Antibody Fv variants against HypA

This site on HypA, an archaeal hydrogenase maturation factor, poses a problem of mixed chemistry. Prolines and other nonpolar residues lie among acidic, basic and hydroxyl-bearing side chains, spread over helices, strands and loops. An antibody has to cover the nonpolar surface while compensating any polar groups that it cuts off from water.

Target sequence: MHEFSFALNIFRVAEATAKKHNAKKITEVLLEIGELTLIVPHLLQRSFEMATKGSIAEGAKLTILITPGKVKCRECNKTSPVTITKEAQLTGLQLFDCFHCGSNNTEIIEGKKANVKNIKIQE

Starting Fv: VH: QVQLVQSGAEVKKPGASVKVSCKASGYTFTQEDMHWVRQAPGQGLEWMGYIVPAWDSTKYNEKFRGKATMTSDTSASTAYMELSSLRSDDTAVYYCARLSRQIWSMDYWGQGTTVTVSS VL: DIVMTQSPSTLSASVGDRVTITCKASQDILIAVAWYQQKPGKAPKLLISDADKLQSGVPSRFSGSGSGTEFTLTISSLQPDDFATYFCQQDFDRPFTFGQGTKLEIK

A model of the two together, with the target as the first chain:
């Protein structure tokens, strides 16, 4: 599952950070996700809950911030925003059109990454 | 709290134009998209299109291409929609609605602006 | 364009009743349905996204279900505040389209 593999990676990053601080429990995770990852936030919430069962992050609050995507058009050489439909999000299609000229010959330059911005722990 | 406040009701004659404003507060205006939806008297809802304020980029429902023009002023956190060459069948309530990137749904709506076109 | 067809157009019910409103899509739209409540003279209010995700601040008596082409909004025990017009909306692909609405009236 796309969201489950992502949730495992988030948990591993959070766990490593928490262990460096000798934490007994992770209570919150703040996650920043690019919109062009096409991750469905409520599916990620469920996947994170599953991935953290029995761990120091079980029951942790996951806060998800979606950040904008940006493409560079290879036809007109301009950067543009993208608009994501639910169709694209749910099917995983990654073809993003240039707003300036309508070409689908585009390169993603922002919005494909995810970062754990912050965690809250208990010692 | 997110709030969208629209300009007041307008009465126009056929052939005129009207510009409706939608002032946003309680969130970063350039991080979300602004959509426009109309509702003719006694009828359902019709999606008109949207603007991405960070790039001043728009997409329209084909039905409204050439009729509606959507713009924004990011320094004022305000979106605008102008209707040109008004006809009596343009009489409707016009809503702005924020599309949330968190749920990809229109989660906050303005109070609506009634535009009446009559001779 | 994806056509959303609601039924019934009007529904008469009493406080305490369980009511169900149905919305059919002209093609498979997976779970890409939102439900709105609209009271006279007011803007629509988002109740449910992604077919079954209840929005914050919406009473738990509201629920949504369905996938593919058929979707339902259910109110388990009708309250006086629930008499309104309800719209489904697909956000699967542009243009976004709404059902024609269901007016829920007091019996």

Every structure and outcome here is a prediction, and none rests on a binding measurement. Antibody residues are marked HC (heavy chain) or LC (light chain), and unmarked residues belong to HypA. Numbering is sequential along each chain and follows no antibody scheme. Each design is built on the best one so far, called the template, and compared with it.

The first design makes the edit HC S57L in CDR-H2. The starting Fv cannot be placed reliably on HypA, so the serine has no assignable contacts. Predicted affinity is much higher, and this design becomes the template. The leucine lies against P81, F99 and H100. These rings probably offer a surface that leucine can cover and a small, polar serine cannot.

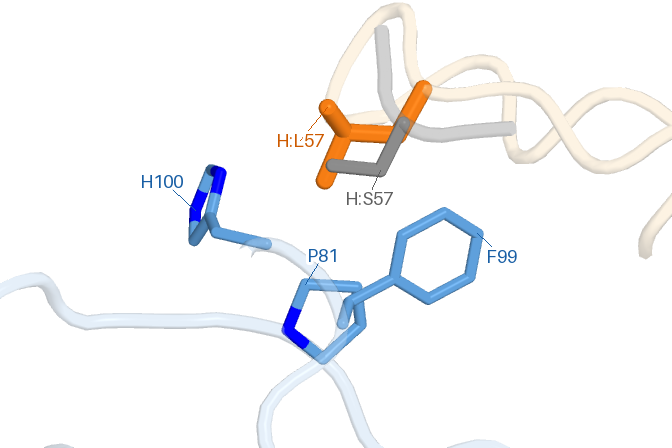
HC S57L, with the old side chain in gray, the new one in orange, and target residues P81, F99 and H100 in blue. These views use one predicted model apiece and draw its polar contacts as dashes; the text goes by what most predictions agree on, which may be fewer bonds.

The next design combines LC I31D in CDR-L1 with LC R94H in CDR-L3. The isoleucine rests on L90 and the arginine on T83. The pair scores below the template and is dropped. The aspartate hydrogen-bonds to H42, the histidine only grazes T83, and LC D91 gains packing against K86. Giving up nonpolar contact with L90 may cost more than the hydrogen bond returns, although either edit could be responsible.

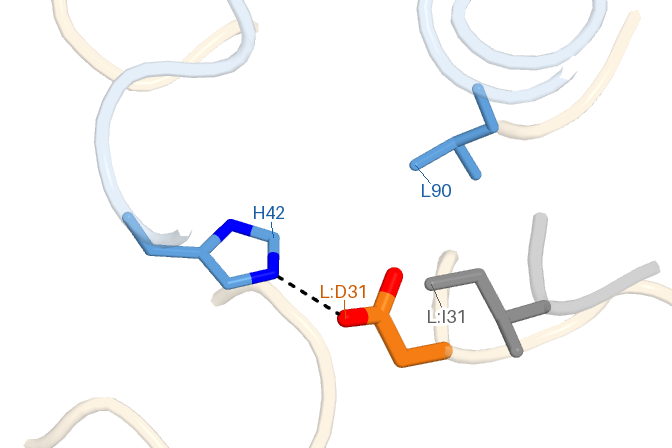
LC I31D with target residues H42 and L90.

LC D91E lengthens a CDR-L3 aspartate that forms a salt bridge with K86. Predicted binding is about the same, so the template keeps its aspartate. The glutamate lies against K86 without the salt bridge, suggesting that one kind of contact roughly makes up for the other.

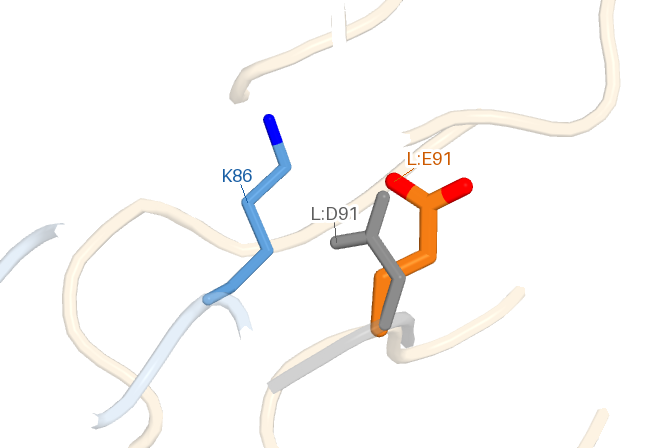
LC D91E beside target residue K86.

In CDR-H3, HC R101G changes a residue that lies along E35, I66 and P68 and pairs its charge with E35. The result is a far poorer predicted binder, and the arginine stays. No reliable binding mode remains. Glycine supplies neither the charge nor the long stem of arginine, and it may also make the loop more flexible.

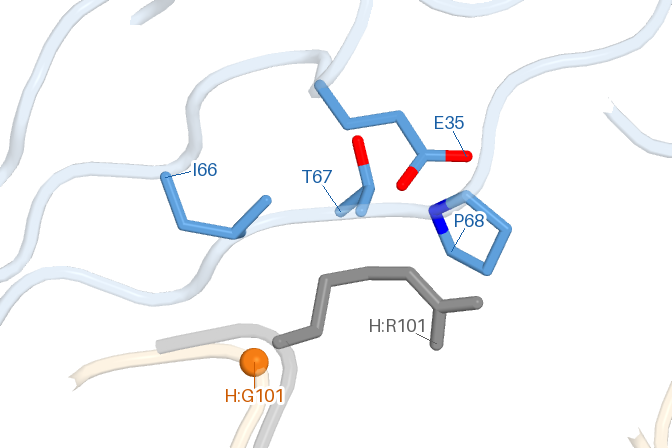
HC R101G laid onto the template's pose, with target residues E35, I66, T67 and P68.

HC W55Y exchanges one aromatic residue for another in CDR-H2, where the tryptophan spans K70, T79, S80 and P81. This design scores far below the template and is set aside. Tyrosine keeps K70 and P81 but misses T79 and S80, and HC R101 loses its packing against E35. A single ring is probably too small for the surface that the indole covers.

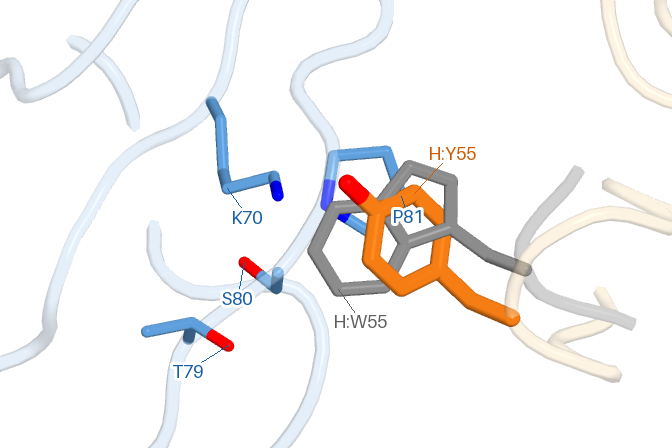
HC W55Y with target residues K70, T79, S80 and P81.

HC T58R in CDR-H2 comes together with LC R94S. The threonine only brushes F99, while the LC arginine rests on T83. Predicted affinity is lower, and neither edit is kept. HC R58 is just as marginal at F99, and LC S94 has no consistent partner. LC D91 gains packing against K86, but HC Y50 loses its hydrogen bond to T83 and HC R101 its packing against E35 and I66. These indirect losses may contribute to the decline, which cannot be assigned to one edit.

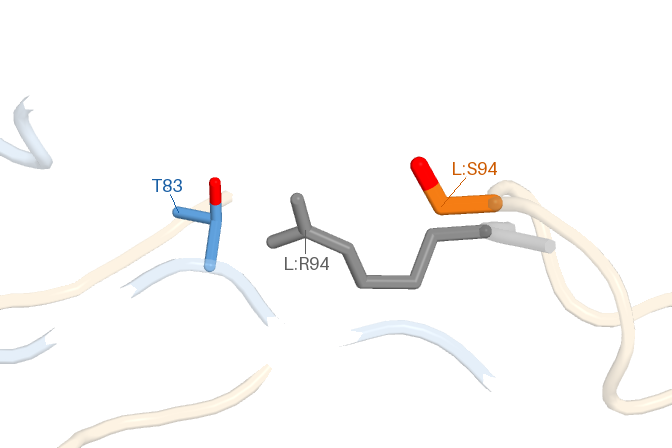
LC R94S near target residue T83.

HC L57I swaps the leucine on P81, F99 and H100 for its isomer. Predicted binding is much weaker, so leucine remains. Isoleucine touches P81 and F99 but not H100. HC V52 also comes away from F99, and HC R101 stops packing against E35 and I66. Since the two side chains match in size, shape is the likely cause: isoleucine branches closer to the backbone and may shift how the loop sits.

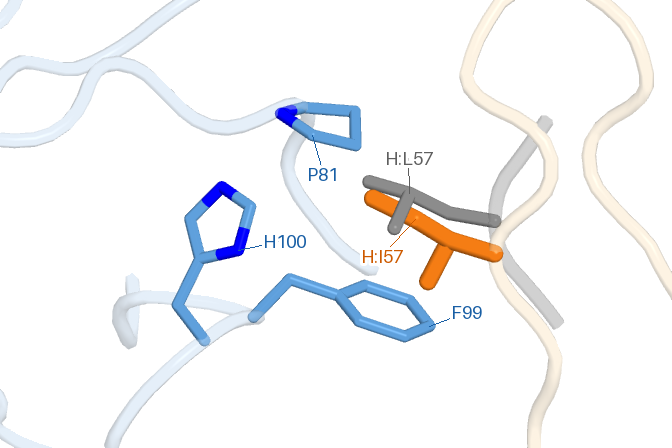
HC L57I with target residues P81, F99 and H100.

With HC W55T, threonine takes the place of the indole lying across K70, T79, S80 and P81. This is a much poorer predicted binder and is not carried forward. The threonine meets P68 and P81, and the interface rearranges. HC W104 gains contact with T85, LC D91 packs against K86, and LC R94 hydrogen-bonds to T83, while HC V52 and HC K59 leave F99 and HC L57 leaves H100. As with tyrosine, a smaller side chain seems unable to replace the broad contact of tryptophan.

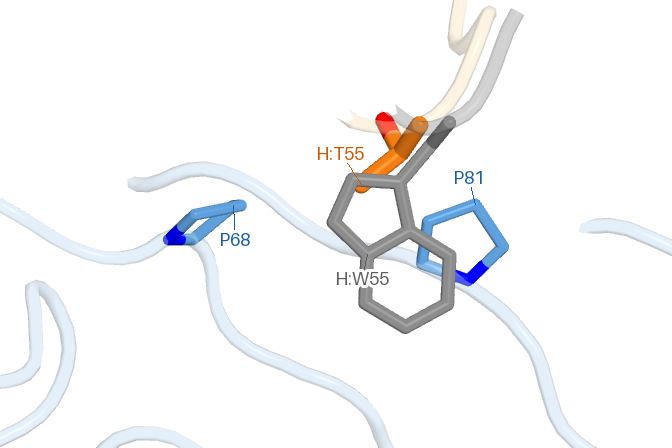
HC W55T with the template laid onto the new pose, showing target residues P68 and P81.

Another design pairs HC R101G with LC D50T in CDR-L2. The arginine bridges to E35 and runs along I66 and P68. The aspartate lies against H42, hydrogen-bonds to it, and forms a salt bridge with K86. Predicted affinity is far lower, and both edits are discarded. The Fv again has no dependable placement. HC R101G alone has that effect, so the separate effect of LC D50T is unknown.

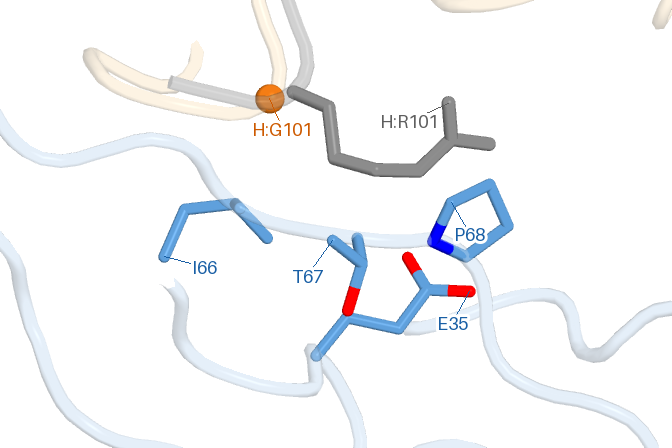
HC R101G in the double variant laid onto the template's pose, with target residues E35, I66, T67 and P68.

LC R94K replaces the arginine resting on T83 while preserving its positive charge. The design scores about level with the template, which stays in place. The lysine makes no lasting contact, the hydrogen bond from HC Y50 to T83 disappears, and LC D50 lets go of H42. The contacts do not explain why these losses cost so little.

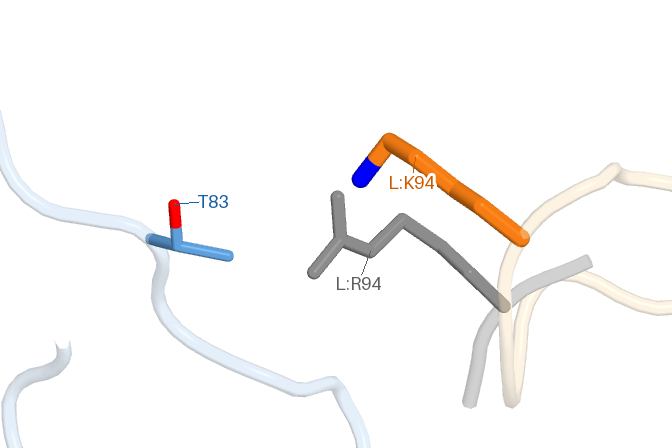
LC R94K near target residue T83.

HC Y50R and HC R101K are made together. The CDR-H2 tyrosine hydrogen-bonds to T83 and touches F99, and the arginine holds E35, I66 and P68. The combination scores far below the template and is dropped. It has no trustworthy bound structure from which to read new contacts. Lysine may not reproduce arginine's geometry at E35, or a charge may be unwelcome beside F99, but this design cannot separate the two.

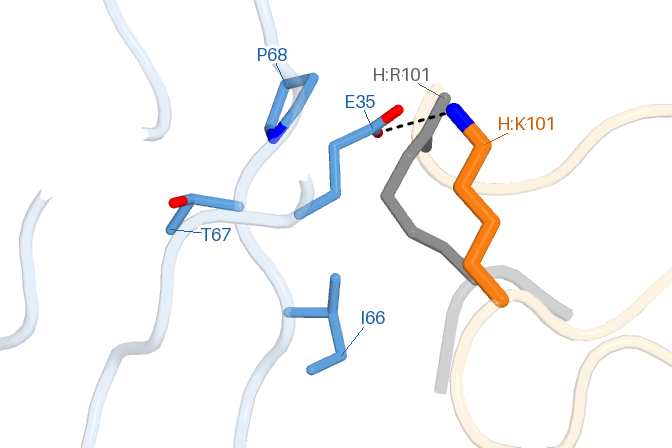
HC R101K with target residues E35, I66, T67 and P68.

HC W104L puts leucine in CDR-H3 where tryptophan contacts E35, I84 and Q89. Predicted binding is much stronger, and the edit joins HC S57L in the template. The leucine sits against K86 and Q89, and LC D91 also packs against K86. A smaller nonpolar residue plausibly lets the HC and LC loops close around this lysine, whose hydrocarbon stem offers a packing surface.

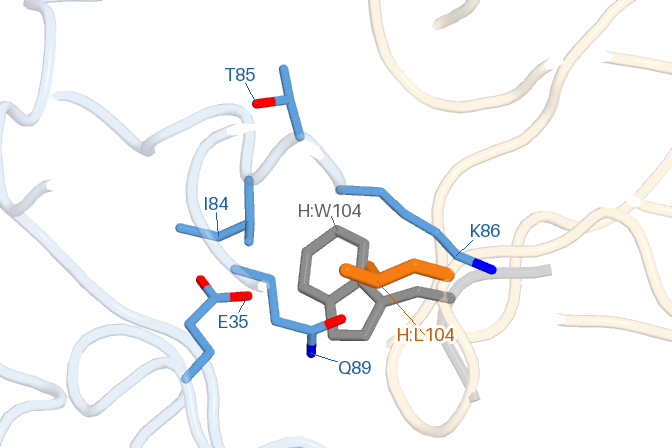
HC W104L with target residues E35, I84, T85, K86 and Q89.

On this template, HC K59L in CDR-H2 is combined with LC F92H in CDR-L3. The lysine lies along F99, while the phenylalanine rests on E87 and shares a backbone-to-backbone hydrogen bond with it. The design is a far poorer predicted binder, and the template is unchanged. The position of the Fv becomes uncertain, leaving no contacts to explain the result. At least one of the original side chains appears to matter a good deal.

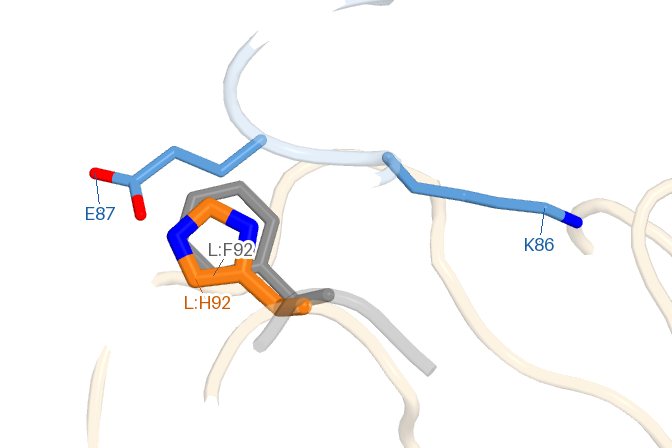
LC F92H laid onto the template's pose, with target residues K86 and E87.

HC S105K alters a CDR-H3 serine that hydrogen-bonds to K86. Predicted affinity is essentially unchanged, and serine is retained. The new lysine brings its positive charge close to that of K86. HC R101 gains a hydrogen bond to the V82 backbone but leaves I66 and P68, and HC V52 leaves P81. The new bond may offset some of the repulsion and lost packing, though the contacts do not fully account for the tolerance.

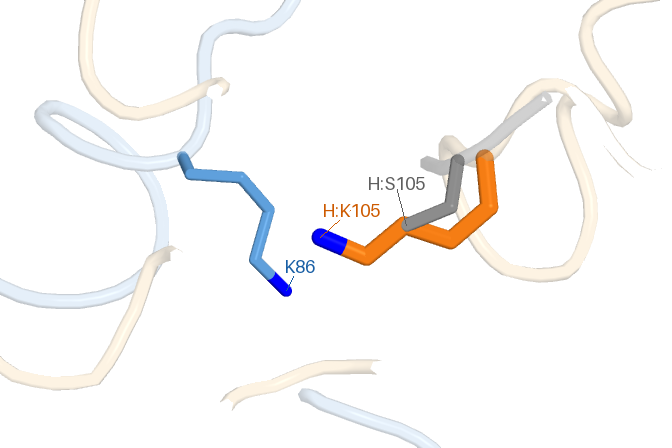
HC S105K beside target residue K86.

HC L57F introduces an aromatic ring where leucine meets P81, F99 and H100. Predicted binding is weaker, so the template keeps leucine. Phenylalanine touches only F99, and HC V52 loses P81. Taken with serine and isoleucine, this suggests that being nonpolar is not enough here, and that leucine's shape lets it meet all three rings at once.

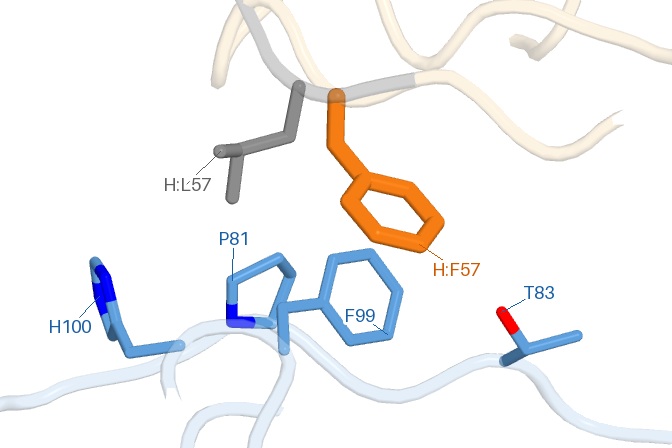
HC L57F with target residues P81, T83, F99 and H100.

In CDR-H1, HC Q31K changes a glutamine in glancing contact with P68. The design scores on a par with the template and is not adopted. The lysine finds no regular partner, HC R101 comes off I66 and P68, and the backbone of HC I103 loses its hydrogen bond to K86. The edited position is probably too peripheral to matter much, but the low cost of the other losses is unexplained.

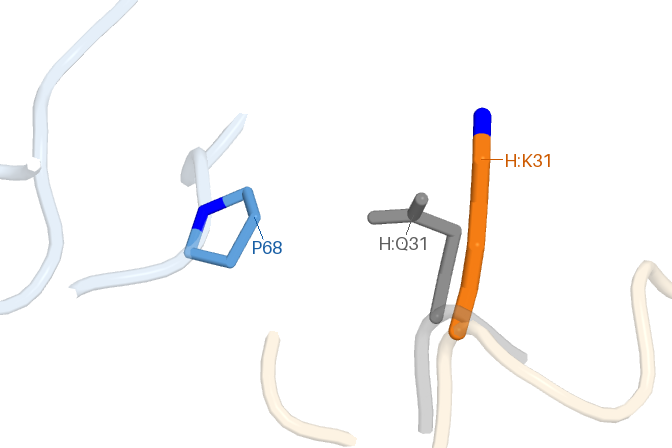
HC Q31K near target residue P68.

LC K53Y in CDR-L2 is paired with LC D93R in CDR-L3. The lysine touches H42, and the aspartate sits close to E87, which is also negatively charged. This design scores above the template and replaces it. The tyrosine keeps the contact with H42, the arginine forms a salt bridge with E87, and HC K59 gains a hydrogen bond to the F99 backbone. Turning repulsion into attraction is a plausible reason, as is placing a neutral ring against H42, but neither edit is tested alone.

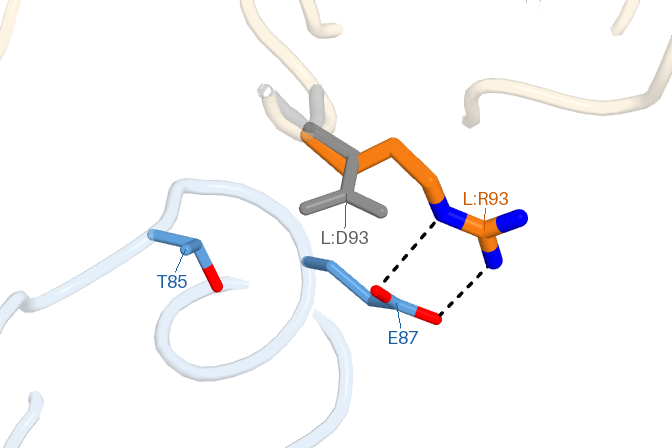
LC D93R with target residues T85 and E87.

This last design is the best of the series. It carries HC S57L, HC W104L, LC K53Y and LC D93R, its interface is modelled with confidence, and its predicted affinity is far higher than that of the starting Fv.

Final Fv: VH: QVQLVQSGAEVKKPGASVKVSCKASGYTFTQEDMHWVRQAPGQGLEWMGYIVPAWDLTKYNEKFRGKATMTSDTSASTAYMELSSLRSDDTAVYYCARLSRQILSMDYWGQGTTVTVSS VL: DIVMTQSPSTLSASVGDRVTITCKASQDILIAVAWYQQKPGKAPKLLISDADYLQSGVPSRFSGSGSGTEFTLTISSLQPDDFATYFCQQDFRRPFTFGQGTKLEIK

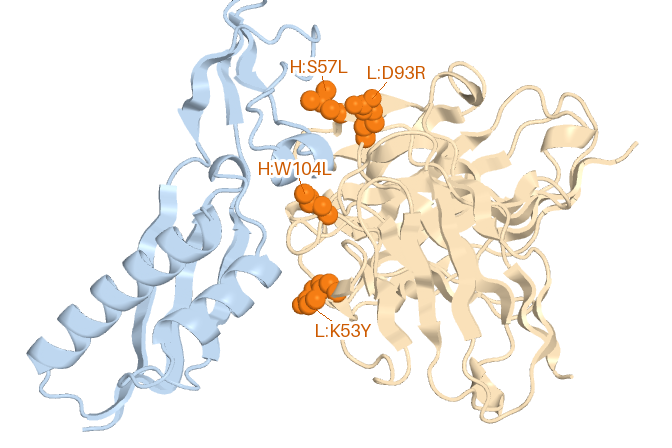
The whole final complex, with HypA in pale blue, the Fv in pale orange, and the side chains that differ from the start as orange spheres.

The predictions favor a heavy chain that fits the surface around P81 and F99 closely. That means leucine at HC 57 and tryptophan at HC 55, supported by HC Y50, HC V52 and HC K59. In CDR-H3 they favor arginine at HC 101, paired with E35, and leucine over the bulkier tryptophan at HC 104. In the best design the light chain supplies complementary charges, with LC D50 and LC D91 at K86 and LC R93 at E87. It also places aromatic LC Y53 and LC F92 against H42 and E87, and nonpolar LC L30 and LC I31 over L90.

The predictions argue against shrinking HC 55, using serine, isoleucine or phenylalanine at HC 57, and removing the arginine at HC 101. Edits at HC 50, HC 59, LC 31 and LC 92 call for caution, although they are seen only in pairs, and the same holds for HC T58R and for histidine or serine at LC 94. HC Q31K, HC S105K, LC D91E and LC R94K are tolerated without predicted gain. Conservative swaps are thus safer at the charged CDR-L3 positions tested than at HC 55 and HC 57, where the exact shape appears to count.